# A minibinder against a small peptidoglycan-associated lipoprotein

The target was a small peptidoglycan-associated lipoprotein from Bacillota.

Target sequence: MIAFVLVTGCDTFSASTINIISFQPKDYDVIFYTHQNNNPLENLYFDAIIEIKADYPSEFSEVKTREVAIDEVEDEVDPKYPTLIIRKDDKMIERITGQASKQEIINKLKNLL

Starting binder sequence: SIIREVVKEVKEKFKLDDPEERRKIYIIVLYLIMIKYNGAEDKKDEVMEIINSLPPENKEKMLRIRERVLNN

Predicted complex (target, then binder):
Amino acid sequence: MIAFVLVTGCDTFSASTINIISFQPKDYDVIFYTHQNNNPLENLYFDAIIEIKADYPSEFSEVKTREVAIDEVEDEVDPKYPTLIIRKDDKMIERITGQASKQEIINKLKNLL
Amino acid sequence: SIIREVVKEVKEKFKLDDPEERRKIYIIVLYLIMIKYNGAEDKKDEVMEIINSLPPENKEKMLRIRERVLNN
């Protein structure tokens, strides 16, 4: 066992990034936050997003992705769990985080149409 | 539709053990839908960058999927 005088937590927090996938059906903003960790819950969210876009490709048009440091996120994003937020006129009208069924997510997205 | 066939193929035939690779594959599919149905021509180069970053087996599969989606 070697001394683990850690360089720093600095490199650790720089690895704490979050991916943002956003799209704007009609006049809503849908923002999906997912971590670069291996959290299997995010798969349900991805499945739902892909299925709704496949079924309504014109209605769920622009998709943007970016990577940001988790400390830069203004919304109530859980640092461990995927979070999907729906806004209208800069007001949060829906927030799904952590455990959710694929169909629940799809239904909430279809309600925006 | 061609997109539903692609989604089924991704779920059934891709090895999605690596979460980063899986996210890339999902993003590619989303962008292909945008290119095909929303005229997002500006995403074509970005899709190719993401595809080229995949391991060889998945890269070849995604290149075939891209051709099917864009040429259909």

All structures and binding effects described here were computed, and none was measured.

## The middle and rim of the interface

The first candidate carried R22Q in the binder's second helix, where R22 lay against target N43 and hydrogen-bonded to it. What the edit did to predicted binding was weaken it, so the starting design remained the parent, the best design so far and the basis for the next edit. Glutamine kept both interactions, but binder L30 lost touch with target I49 and K53, and binder M34 with target E62. The cost may have arisen at those more distant sites.

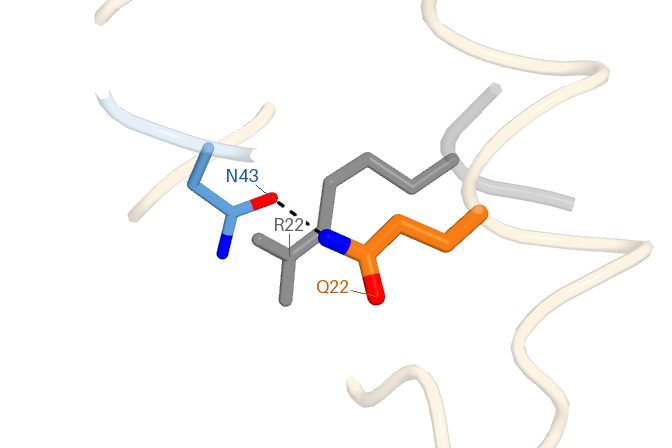
R22Q beside target N43, with the old side chain in gray, the new one in orange and the target in blue. In every panel, a dashed line is a polar contact in that particular model; the text goes by what most predictions agree on, which may be fewer bonds.

I3V shortened a side chain in the binder's first helix that rested on target A54. As far as predicted binding went, the edit was neutral, and it was not kept. Valine still reached A54, suggesting that the extra carbon of isoleucine added little.

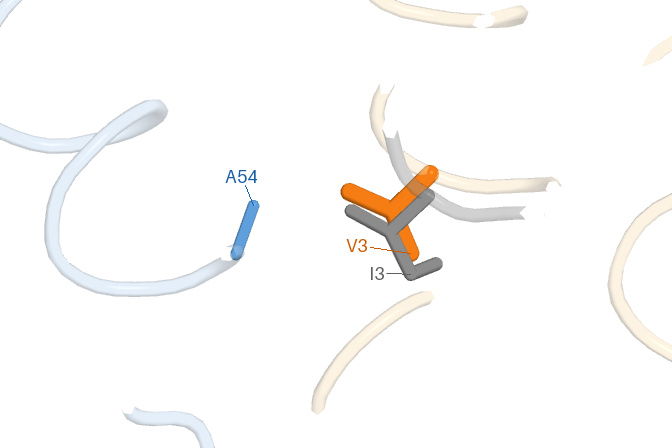
I3V beside target A54.

M34D placed an acid in the second helix, where methionine had leaned on target E62 and V63. With this edit, the binder's modelled hold on the target tightened greatly, and the candidate became the parent. D34 formed a salt bridge with target K53 and a hydrogen bond to the backbone of target V63, while staying against E62. Binder A40 and K43 also engaged target E62, the latter through a salt bridge, although binder N38 lost its hydrogen bond to K53. A short carboxylate probably suited this polar spot, with its lysine and accessible backbone, better than a long nonpolar chain. Removing bulk may also have let neighbouring residues settle closer.

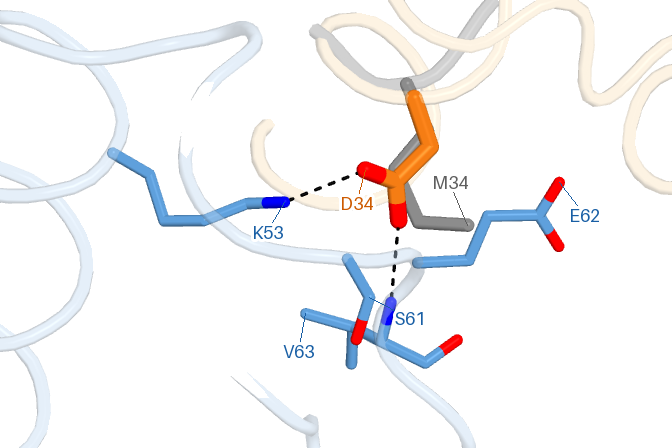
M34D among target K53, S61, E62 and V63.

## The two ends of the binder's second helix

P19A replaced a proline that met target N38 near the start of the second helix. Once alanine was in place, the binder was predicted to bind as before, and the parent was retained. Alanine also touched N38, so that contact apparently did not need the proline ring.

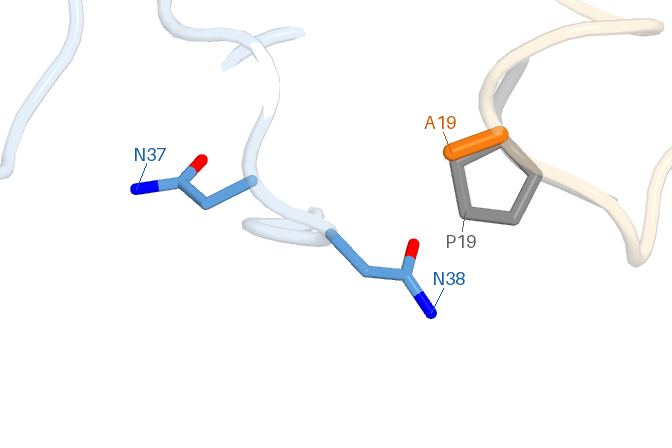
P19A beside target N37 and N38.

At the other end of the helix, Y37F removed the hydroxyl from a ring lying on target P57. What this did to computed binding was leave it essentially as it was, and tyrosine stayed. Phenylalanine lay on P57 too. Aromatic rings stack well against proline, and the ring was probably the useful part.

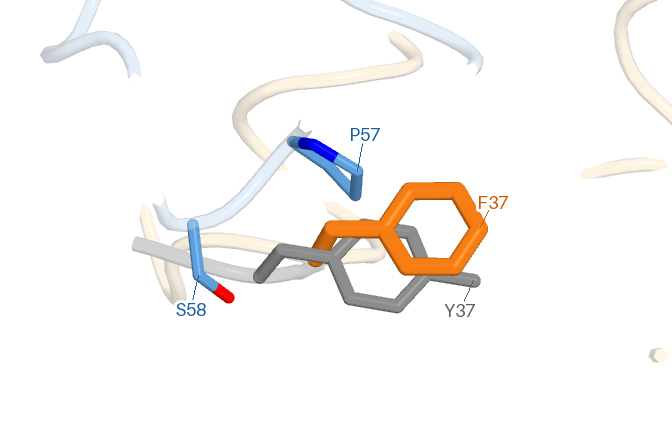
Y37F beside target P57 and S58.

The next candidate combined R4Y and D34G. Binder R4 had formed a salt bridge with target D55, while D34 had engaged target K53, E62 and V63. For predicted binding, the pair was neutral and was set aside. Y4 lay against target A54 and D55 and hydrogen-bonded to the latter, whereas G34 only grazed E62. Either tyrosine offset the loss of the aspartate, or much of the earlier gain had come simply from removing methionine. The paired edits could not separate these readings.

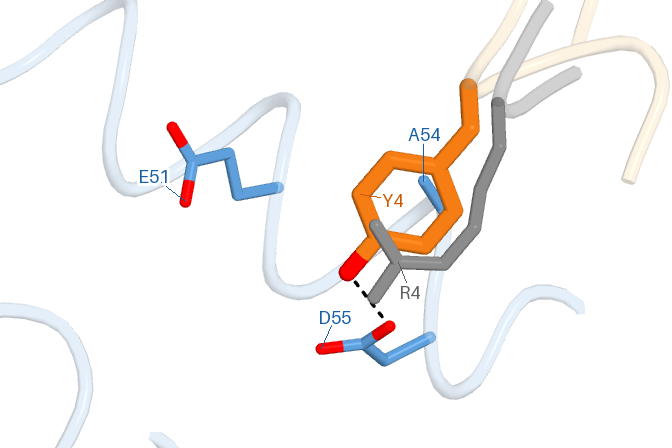
R4Y near target E51, A54 and D55.

E20S removed a charge early in the second helix, at a position with no lasting target contact. With serine there, the modelled hold was unchanged, and the parent stood. Serine made no lasting contact either, as would be expected of a position outside the interface.

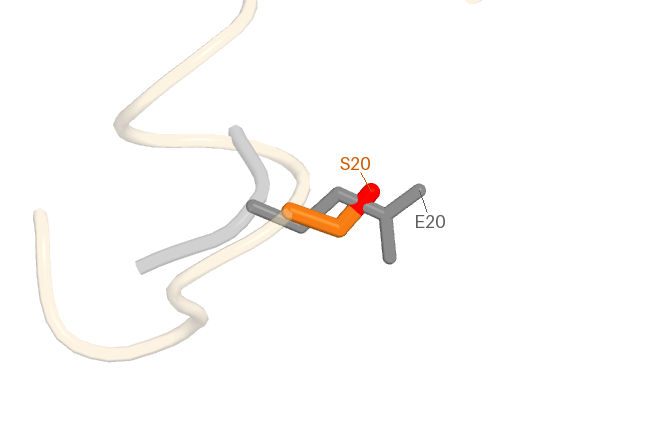
E20S, with no target residue near enough to be drawn.

E20I exchanged the same unengaged glutamate for a branched hydrocarbon. With the exchange made, the binder was expected to bind much as before, and the edit was dropped. Isoleucine merely brushed target N38, while binder I27 lost contact with target T65. Position 20 seemed too remote for its chemistry to matter much.

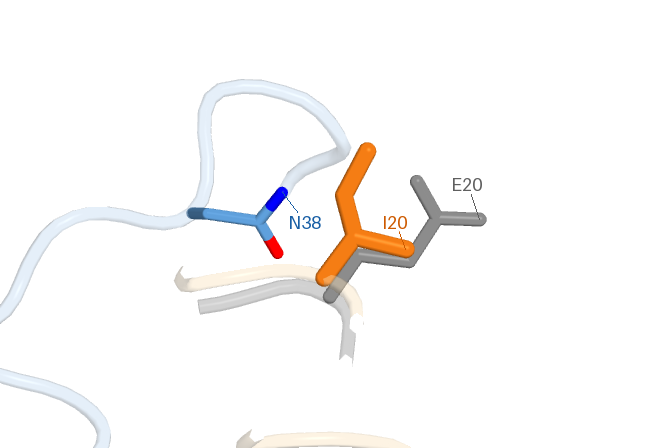
E20I near target N38.

P19V put a branched side chain where proline met target N38. Its predicted effect was to leave binding about where it was, so proline remained. Valine made the same contact as proline and alanine, which suggested an undemanding site.

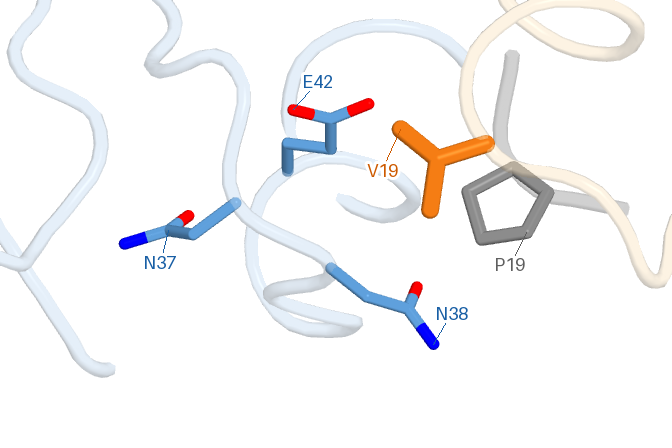
P19V near target N37, N38 and E42.

## The face around target N43 and F46

R22Q was tried again, now in the parent containing D34, where R22 still touched and hydrogen-bonded to target N43. As far as modelled binding went, the edit was neutral this time, and it was not kept. Glutamine preserved the hydrogen bond. Binder R23 lost its salt bridge to target E42 and its contact with target F46, but reached target N19. The edit's effect thus appeared to depend on the rest of the binder.

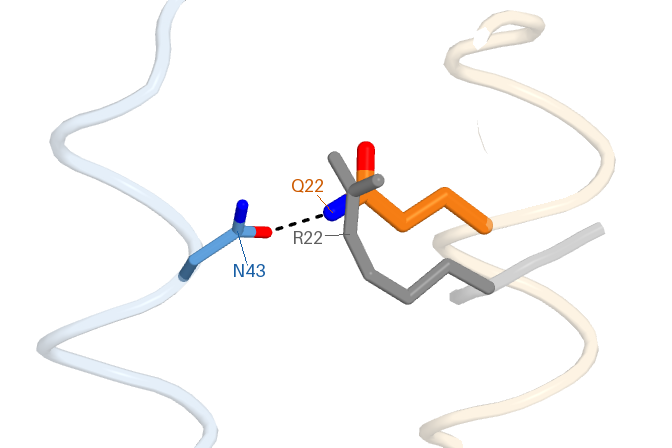
R22Q in the D34 parent, beside target N43.

R23Y and L30M came together in the second helix. R23 had paired with target E42, hydrogen-bonded to the backbone of target H35 and touched target F46, while L30 had sat against target I49, I50, K53 and V63. With both edits, the predicted hold tightened, and this candidate became the parent. Y23 spread across target N19, I21, T34, Q36 and F46, and M30 reached target I21 and V63. A broad ring and a flexible nonpolar chain plausibly covered the hydrophobic surface around I21 well enough to outweigh the lost polar bonds. Neither edit was tested alone, so the credit belonged to the pair.

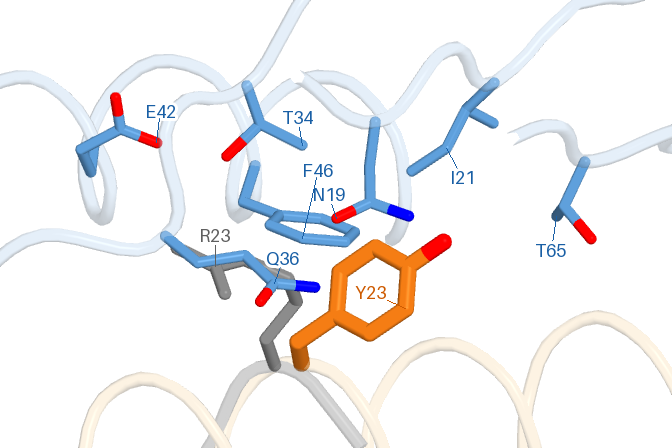
R23Y among target N19, I21, T34, Q36, E42, F46 and T65.

## The target loop from P57 to V63

R4K and N38L altered two separate sites, where binder R4 had paired with target D55 and binder N38 had hydrogen-bonded to the backbone of target P57. Once both were introduced, the binder was predicted to bind as before, and neither was carried forward. Lysine preserved the salt bridge. Leucine gave up the hydrogen bond and instead lay along target S58, S61 and E62, possibly an even trade.

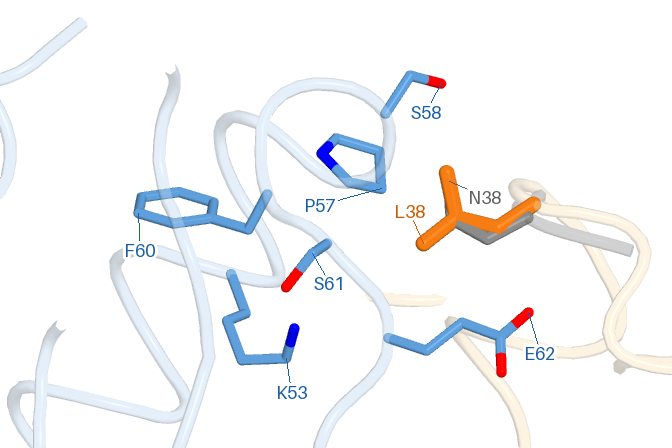
Binder N38L near target K53, P57, S58, F60, S61 and E62.

N38Y, on its own, replaced the same binder asparagine that bonded to target P57. What it did to computed binding was leave it about the same, and the parent stood. Tyrosine hydrogen-bonded to the backbone of target P57, S58 and F60 and rested against much of that loop. The richer contacts did not explain the lack of improvement.

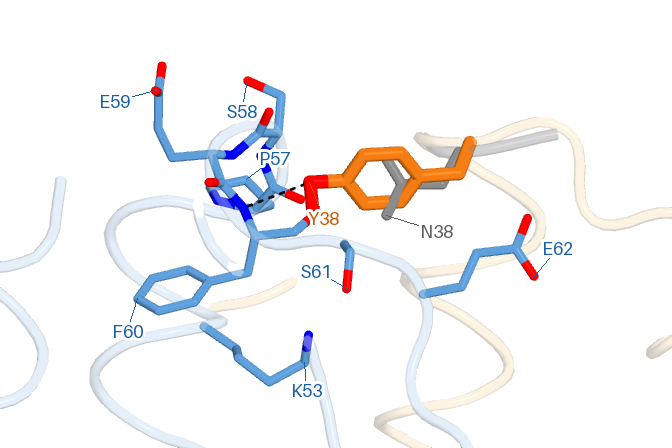
Binder N38Y beside target K53 and the loop from P57 to E62.

In the binder's third helix, D42Y removed a negative charge that sat close to another, target E62. In terms of predicted binding, the edit was neutral and was not retained. Tyrosine touched and hydrogen-bonded to E62, but binder A40 lost contact with that glutamate, and binder D34 now lay near its charge. One repulsion may have been exchanged for another.

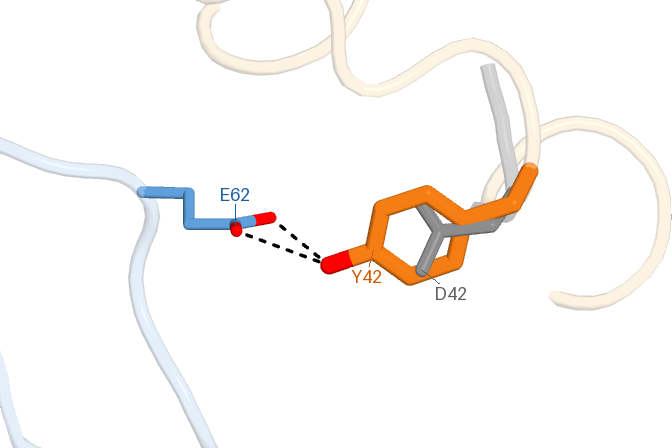
D42Y beside target E62.

## The target's strands and neighbouring loops

P19N and Y23S were made together. Binder P19 had touched target Q36, N37 and N38, and Y23 had covered target N19, I21, T34, Q36 and F46. With these edits, the modelled hold was essentially unchanged, and the parent was kept. The new asparagine hydrogen-bonded to the backbone of target N37, while serine kept only Q36 and F46. Either other contacts compensated, or the tyrosine ring mattered less than its broad footprint implied.

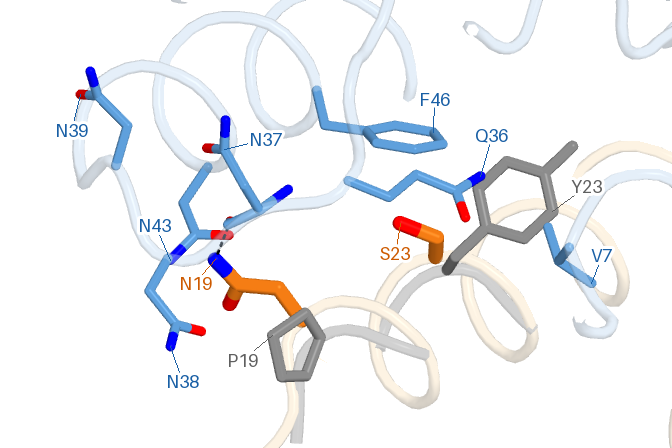
Y23S and P19N near target residues including Q36, N37, N38, N43 and F46.

I27V trimmed a second-helix residue that rested on target I21. Once trimmed, the binder was expected to bind as it had, and isoleucine stayed. Valine met target T65 instead, so one small contact seemed to substitute for another.

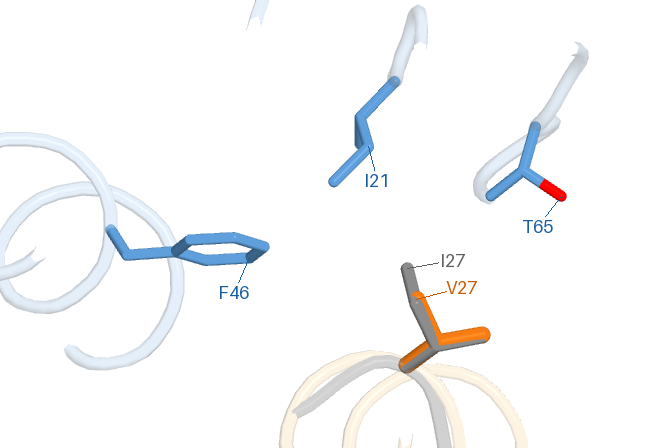
I27V among target I21, F46 and T65.

## The acidic surfaces at target E62 and E51

D42R reversed the binder's negative charge next to target E62. The predicted effect was to leave binding as it was, and the edit was not adopted. Arginine did form a salt bridge with E62. Since aspartate, tyrosine and arginine all fared alike, this position was probably exposed enough for water to blunt its interactions.

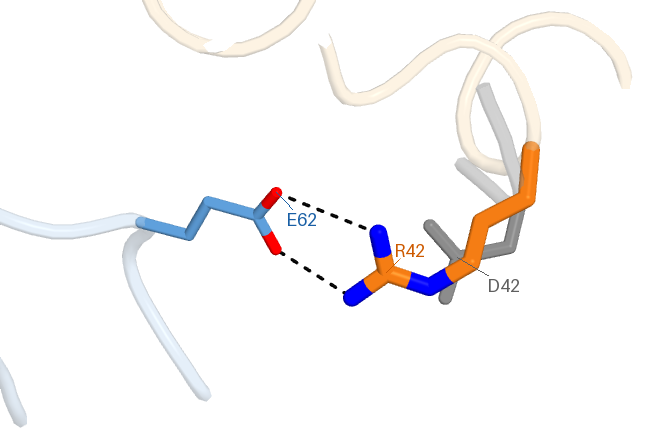
D42R beside target E62.

K11I replaced a first-helix lysine that touched target D47 and E51, formed a salt bridge with E51 and lay near the positive charge of target K102. As far as predicted binding went, the edit was beneficial, and it was kept. Isoleucine fitted against target D47, I50 and E51. Binder V7 gained contacts with target E51 and A54, and binder Y26 gained a hydrogen bond to the backbone of target N43. Nonpolar coverage of I50, together with relief from repulsion by K102, probably outweighed the lost salt bridge.

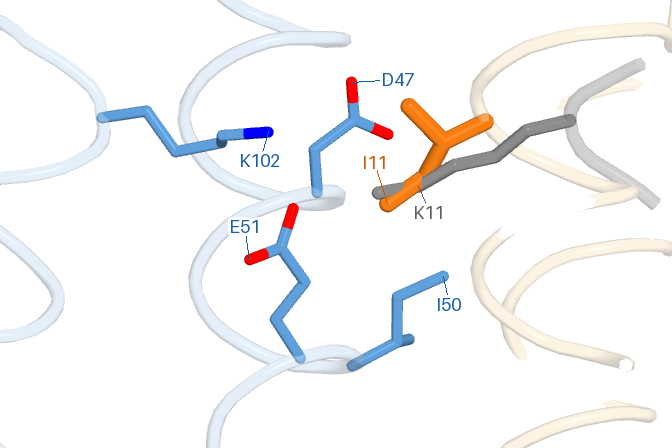
K11I among target D47, I50, E51 and K102.

## The interface as a whole

The best design carried M34D, R23Y, L30M and K11I. It was predicted to bind far better than the starting design, and its interface was modelled with confidence.

Final binder sequence: SIIREVVKEVIEKFKLDDPEERYKIYIIVMYLIDIKYNGAEDKKDEVMEIINSLPPENKEKMLRIRERVLNN

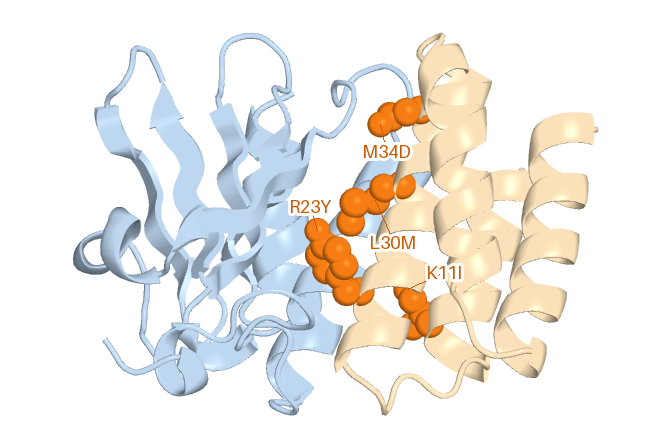
The final complex, with the target in pale blue, the binder in pale orange and the side chains that differ from the start as orange spheres.

The predictions favored a largely nonpolar binder face over target I21, F46, I49, I50 and A54. Binder V7, I11, Y26, I27, V29 and M30 formed its core, and isoleucine served better than lysine at position 11 despite the nearby acids. Y23 and M30 helped as a pair, although the need for a ring at 23 remained uncertain. Around this core, binder Y26 and Y31 hydrogen-bonded to target D47 and T65, respectively, but neither was ever edited. Either tyrosine or phenylalanine at binder position 37 could cover target P57.

The largest predicted gain came at binder position 34, where a short aspartate met target K53 and the backbone of V63. Glycine was tolerated there alongside R4Y, so small size may have mattered as much as charge.

The models argued against methionine at 34 and lysine at 11, and against glutamine at 22, which hurt in one parent and gave nothing in another. Binder positions 3, 19, 20, 38 and 42 accepted the replacements tried without benefit, even where new hydrogen bonds or a salt bridge formed. Overall, the predictions favored a good fit over the target's hydrophobic patch and a compact residue beside its K53 more than added bonds at the rim.